Scientist: The target is adenylosuccinate synthetase from a Vibrio bacterium: GIGSGLPALRPERVIAVAKSFSSSVGTGTLVTAMEEQDNFRESSNEYGATTGRPRDMGYFDAVATRNGVELQAATEIALTKIDCLTGMKDLRICVAYDGEHSENPIWPQTADLQPIYEKMQGWDEDITGCRTFESLPQGAKEYIERIEALMGVPIKMVSVGPEREQMIIRD

The starting minibinder is: EDEEEEDLIISILAPLMQYDDDGDEERLIEDLEEALENSDLEDVELTIDIPNLDDDEFFYIRITFKDKNGEPFPTIRFFIQ

Predicted complex (target, then binder):
Amino acid sequence: GIGSGLPALRPERVIAVAKSFSSSVGTGTLVTAMEEQDNFRESSNEYGATTGRPRDMGYFDAVATRNGVELQAATEIALTKIDCLTGMKDLRICVAYDGEHSENPIWPQTADLQPIYEKMQGWDEDITGCRTFESLPQGAKEYIERIEALMGVPIKMVSVGPEREQMIIRD
Amino acid sequence: EDEEEEDLIISILAPLMQYDDDGDEERLIEDLEEALENSDLEDVELTIDIPNLDDDEFFYIRITFKDKNGEPFPTIRFFIQ
Repeated sequence: GIGSGLPALRPERVIAVAKSFSSSVGTGTLVTAMEEQDNFRESSNEYGATTGRPRDMGYFDAVATRNGVELQAATEIALTKIDCLTGMKDLRICVAYDGEHSENPIWPQTADLQPIYEKMQGWDEDITGCRTFESLPQGAKEYIERIEALMGVPIKMVSVGPEREQMIIRD
Repeated sequence: EDEEEEDLIISILAPLMQYDDDGDEERLIEDLEEALENSDLEDVELTIDIPNLDDDEFFYIRITFKDKNGEPFPTIRFFIQ
């Protein structure tokens, strides 16, 4: 290698902070946009922090998120707002675009790209009181573990609510 | 040493979870500084770097921390997806 100061030459922790679902205030439609967004937007309080406008809501996009993980050389993930997915009947992870694994799209255009989803079992249990990974319902563990496998780095932290004690640390 | 890292990470994650693609950088800085002031950590300085604002591909920010000697402390960076 020719670079000095590259992350690989320093013992760094580069933590990707990612929501467990997609949302955006942008003008375009998310590749993973949900057909029915209103109830989920309301229960997750997904409105623009500055503008107050409702966000577009979508399923977790592992293609876009993996691209960010690779671009930033992330070493681990803090996955947030898992509690917002409780009770979702149609929980999915977008694992590819256009029937093949997308390596690094610049910005998916909705007209040209279609999501390939994996369906996830989900869970109905209130998880906001969980304090260990092992105490999570099986459906939540499977969701988190599947994302971890797709990202290629460990999910070391899982948030089940907004409070400090609602951060689950994995080892 | 590891306890200091975990405490720092936990203390600043809440502001990071609230920041998103229409966020106010000045508010983020204020929230992170408040989180650090309320933490058990001492002698930690915050530096925020938002290097790809002109890139339409996705949003992220970088946050680095420095010890009292100006060295990275711990060597942790964050970005928001």

Colleague: Every structure and binding outcome here is predicted rather than measured.

Scientist: Binder Asp49, in strand 1, makes no lasting target contact. Could Asp49→Arg boost binding?

Colleague: Yes, it is predicted to, making this variant the incumbent, our best so far. Arg49 makes no lasting contact either, so the benefit is presumably indirect.

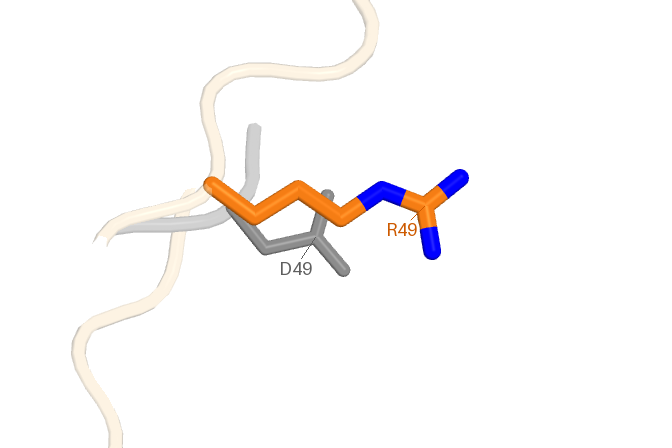
Asp49→Arg, old side chain gray and new orange, with no target residue (blue in other close-ups) near enough to draw. Dashes in these pictures mark polar contacts in a single prediction; the text counts only contacts that most of the models share.

Scientist: In helix 1, Asp21 bonds to target Ser24, Val25 and Arg55. In strand 3, Phe79 rests against target Val14, Ile15, Ala16, Gly68, Gln72 and Ala74. Is binding diminished with Asp21→Leu and Phe79→Ala?

Colleague: Yes, greatly, by prediction. Leu21 disengages, while Ala79 keeps only backbone pairing and contact with target Gln72. Either loss could contribute.

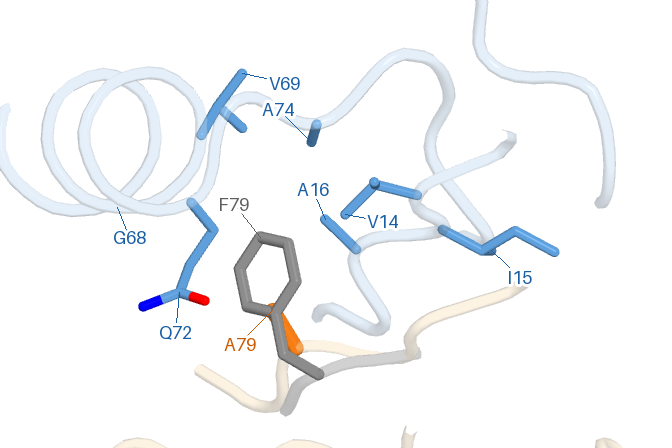
Phe79→Ala beside target Val14, Ile15 and Gln72.

Scientist: Is the binder improved by Asp21→Arg plus Lys68→Arg, the latter at a loop position without target contacts?

Colleague: It appears not; predicted binding worsens. Arg21 only grazes the target, and trading a salt bridge with target Arg55 for a like charge plausibly hurts.

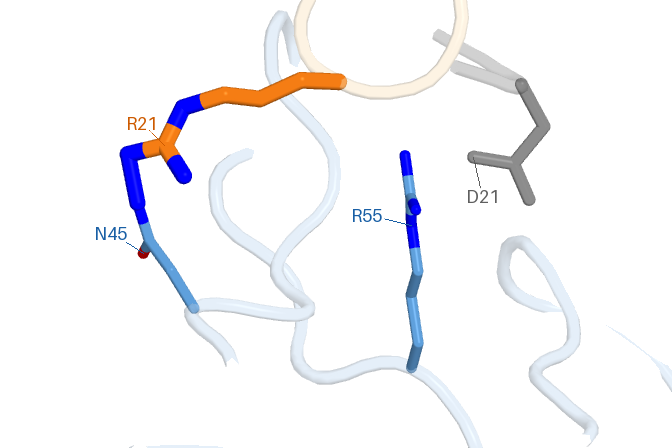
Asp21→Arg near target Asn45 and Arg55, with the old binder overlaid on the new pose.

Scientist: With Phe79→Ala alone removing that packed ring, is the binder worse than the incumbent?

Colleague: Yes, it is predicted to bind worse. Backbone pairing survives, but a methyl may be too small here. The drop is milder than with Asp21→Leu included, suggesting that change also hurts.

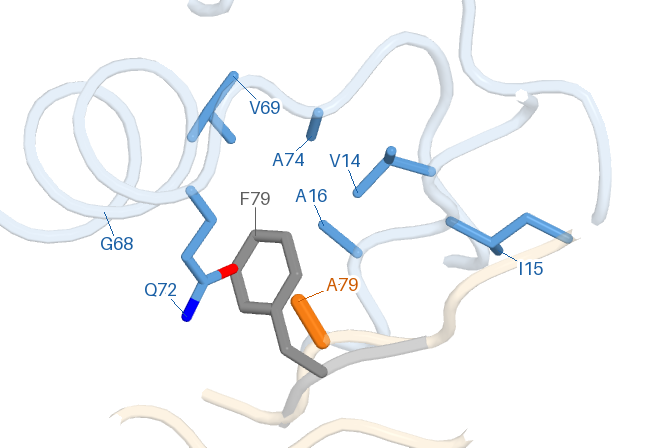
Phe79→Ala among target Ala16, Gly68 and Gln72.

Scientist: Helix residue Glu5 salt-bridges target Arg10, and strand residue Ile80 brushes target Val17. Which way does affinity move with Glu5→Arg and Ile80→Val?

Colleague: Predicted affinity stays about level, and the incumbent stands. Val80 still brushes target Val17, while Arg5 loses the bridge, which seems dispensable.

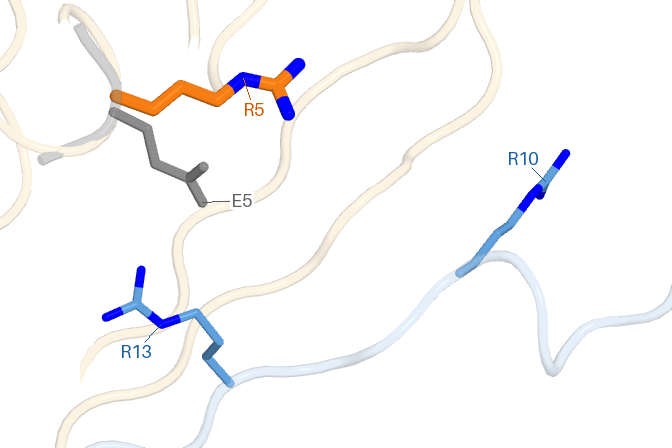
Glu5→Arg near target Arg10 and Arg13.

Scientist: Loop residue Asp67 has no stable target partner, while Phe78 in strand 3 leans on target Ile15. Are Asp67→Leu and Phe78→Leu likely to harm binding?

Colleague: Yes, the pair is predicted to be harmful. Leu67 stays unengaged and Leu78 reaches both target Ile15 and Val17, so the contacts don't explain it.

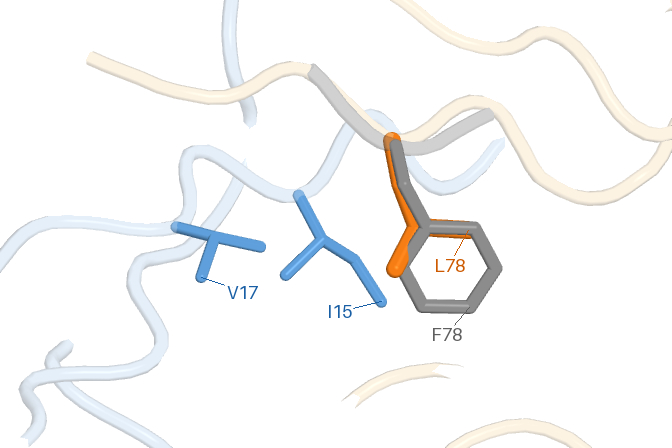
Phe78→Leu beside target Ile15 and Val17.

Scientist: Helix residue Asp7 salt-bridges target Arg164. Binder Arg77 pairs with the target's strand and hydrogen-bonds to its Gln72. Could Asp7→Pro with Arg77→Gln boost binding?

Colleague: No, predicted binding falls sharply. Gln77 retains most contacts, but Pro7 retains none. Losing the bridge and straining the helix with proline are plausible causes, though neither change is isolated.

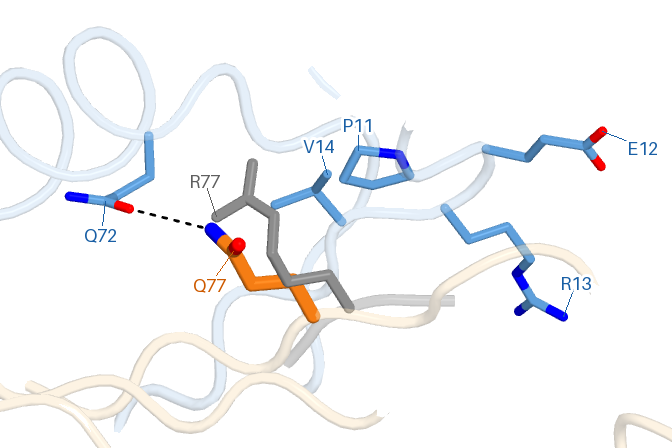
Arg77→Gln near target Arg13, Val14 and Gln72.

Scientist: Loop residue Asp24 skims target Thr50. Is binding diminished in the Asp24→Gln variant?

Colleague: No, predicted binding is about the same, and the change isn't kept. Gln24 meets target Ala49 and hydrogen-bonds to Thr50, but binder Asp21 loses hydrogen bonds, perhaps cancelling the gain.

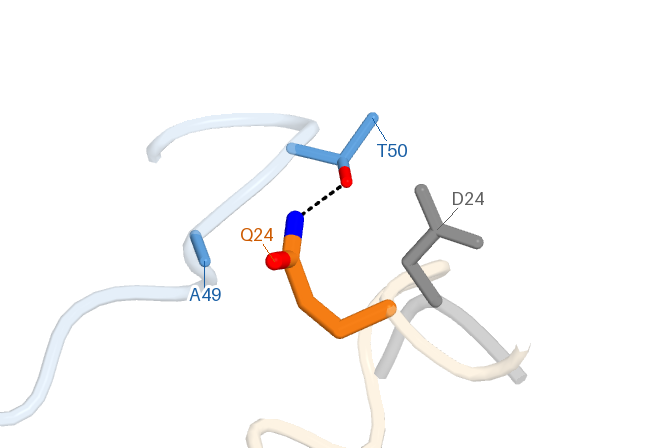
Asp24→Gln beside target Ala49 and Thr50.

Scientist: In strand 3, Phe73 and Ile80 only graze target Arg10 and Val17, respectively. Is the binder improved by Phe73→His and Ile80→Leu?

Colleague: It appears so in the predictions, and both are carried forward. His73 has no lasting contact, while Leu80 settles against target Val17. Leucine's shape may suit that hydrophobic spot, though either change could be responsible.

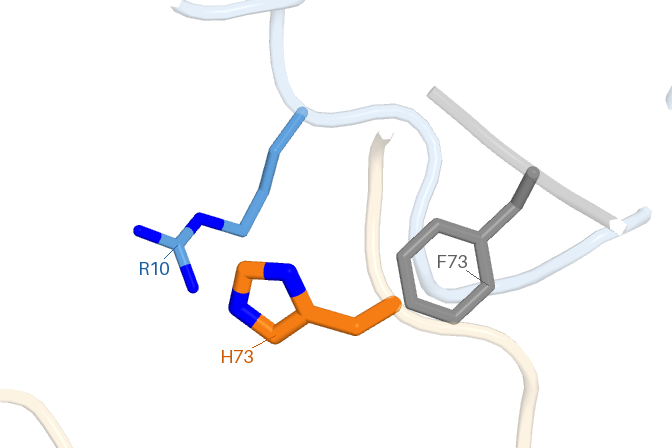
Phe73→His near target Arg10, with the old binder overlaid on the new pose.

Scientist: In helix 1, Glu6 brushes target Ile169, and Leu13 nestles among target Val17, Ala78, Met157 and Met167. Is the binder worse after Glu6→Leu and Leu13→Phe?

Colleague: Yes, modelled binding is worse. Leu6 rests on target Ile169, and Phe13 trades target Met157 for Thr80. Binder Ile10 and Met17 lose packing, suggesting the new side chains crowd their neighbours.

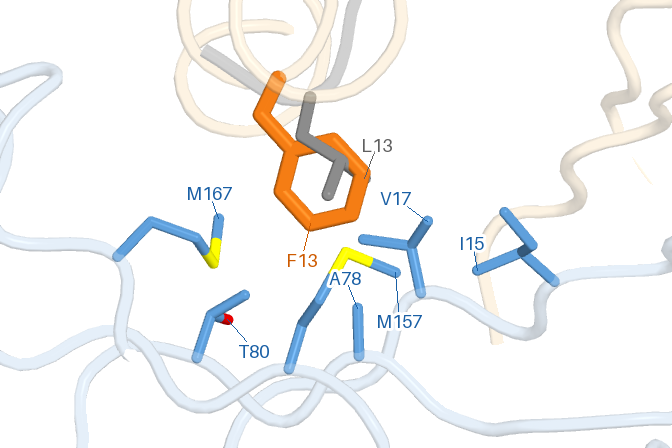
Leu13→Phe among target Val17, Thr80, Met157 and Met167.

Scientist: Helix residue Ile9 touches target Ile15 and Met157, and strand residue Pro74 touches target Arg10. Which way does affinity move with Ile9→Val and Pro74→Arg?

Colleague: Upward, as computed, giving a new incumbent. Val9 keeps both partners, and Arg74 lies near target Arg10 and Arg13 despite their like charges. Binder Ile76 gains packing, so the strand may sit better without proline, though the changes aren't separated.

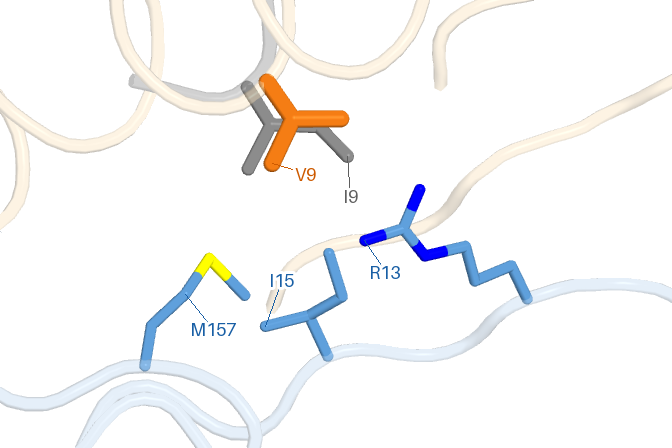
Ile9→Val near target Arg13, Ile15 and Met157.

Scientist: The binder's terminal Glu1 is unengaged, and Phe79 still covers its broad patch. Are Glu1→Lys and Phe79→Glu likely to harm binding?

Colleague: No, the pair is predicted to be neutral, and neither is kept. Lys1 stays free, and Glu79 retains only the contacts alanine does. Those don't explain the different outcomes, but the ring seems not to be essential here.

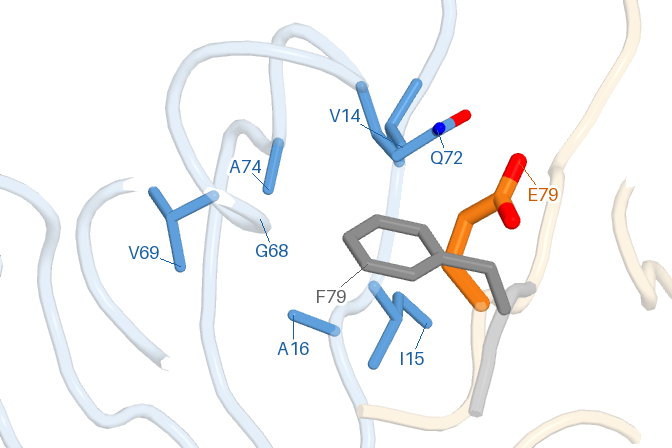
Phe79→Glu beside target Val14, Gly68 and Gln72.

Scientist: Helix residue Asp20 salt-bridges target Lys19 and Arg55. The binder's terminal Gln81 pairs with target Val17, touches Ala18 and Thr65, and hydrogen-bonds to Ala64. Could Asp20→Pro with Gln81→Phe boost binding?

Colleague: No, predicted binding weakens. Pro20 meets target Ala49, and Phe81 adds target Gly68 and Val69. The lost salt bridges and Ala64 bond, or helix strain from proline, may outweigh that packing.

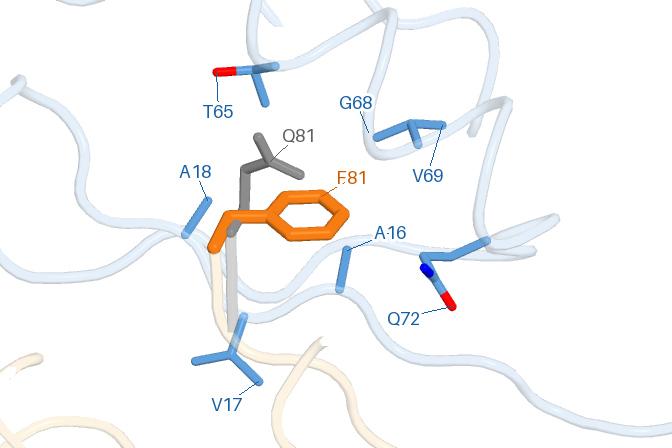
Gln81→Phe among target Ala18, Thr65, Gly68 and Val69.

Scientist: Is binding diminished when Gln81→Phe instead accompanies Leu13→Glu, at the helix's hydrophobic contact?

Colleague: Yes, severely, by prediction. No reliable bound arrangement emerges, so new contacts can't be read. Burying a charge against the target's valine and methionines is a probable cause.

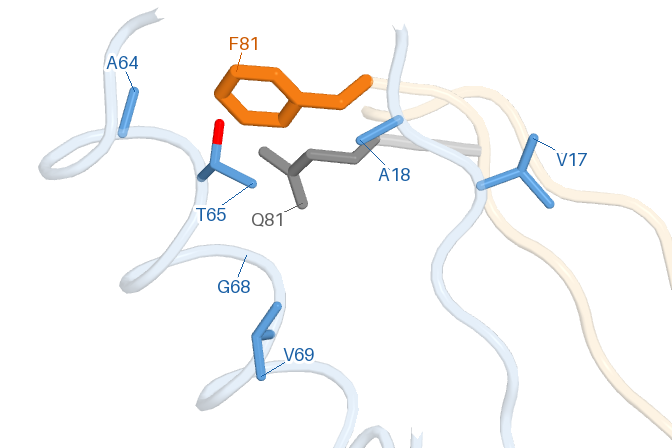
Gln81→Phe with target Val17, Ala64 and Thr65.

Scientist: In helix 1, Ala14 has no stable target partner, and Asp20 holds its salt bridges near the like-charged target Glu46. Is the binder improved by Ala14→Lys and Asp20→Thr?

Colleague: It appears so; predicted binding strengthens, and both are kept. Lys14 hydrogen-bonds to target Ser159 and the backbones of Gly161, Glu163 and Gln166. Thr20's backbone bonds to target Arg55, and binder Asp21 gains a bridge to target Lys81. Lysine's reach and charged tip probably suit that loop's carbonyls, though credit belongs to the pair.

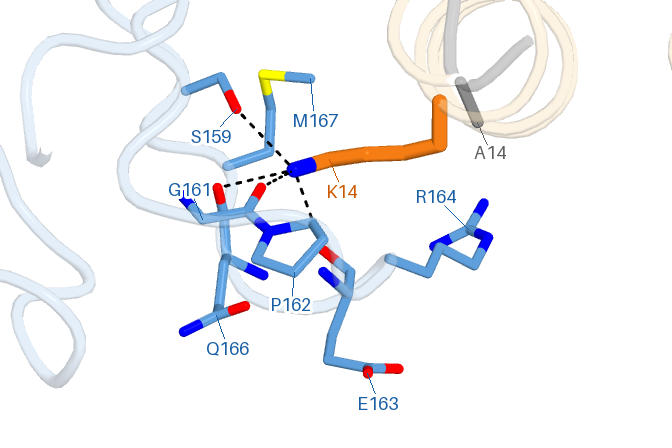
Ala14→Lys beside target Ser159, Gly161, Glu163 and Gln166.

Scientist: Which design is best overall?

Colleague: That variant, predicted to bind far better than the start. It carries Ile9→Val, Ala14→Lys, Asp20→Thr, Asp49→Arg, Phe73→His, Pro74→Arg and Ile80→Leu: EDEEEEDLVISILKPLMQYTDDGDEERLIEDLEEALENSDLEDVELTIRIPNLDDDEFFYIRITFKDKNGEPHRTIRFFLQ

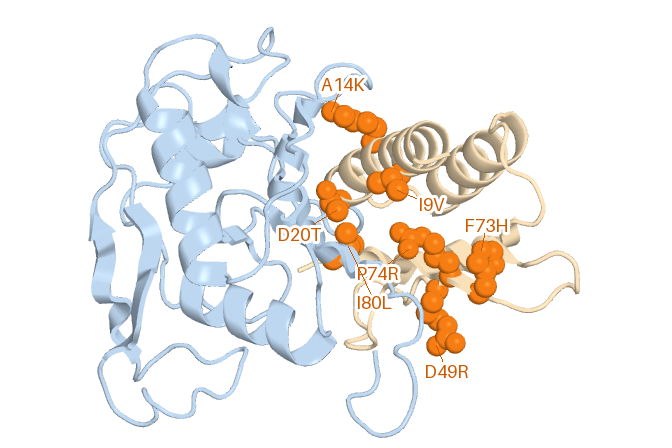
The final complex, target pale blue and binder pale orange, with changed side chains as orange spheres.

Scientist: What does this target want from a binder?

Colleague: The predictions favor binder residues 75 to 81 pairing backbones with target Arg13, Ile15 and Val17, with hydrophobic packing from binder Ile76, Phe78, Phe79 and Leu80. At binder position 79, alanine is costly, though glutamate seems tolerated.

Along helix 1, they favor aliphatic side chains at 9, 10 and 13 against target Met157, Met167 and Ile169, lysine at 14 reaching the target's loop, and aspartates at 7 and 21 facing its positive charges. Threonine serves at 20.

Judging from paired changes, they disfavor proline at binder positions 7 and 20, phenylalanine or glutamate at 13, and leucine or arginine at 21. Extra contacts at one position offer no assurance of better predicted binding when others are lost.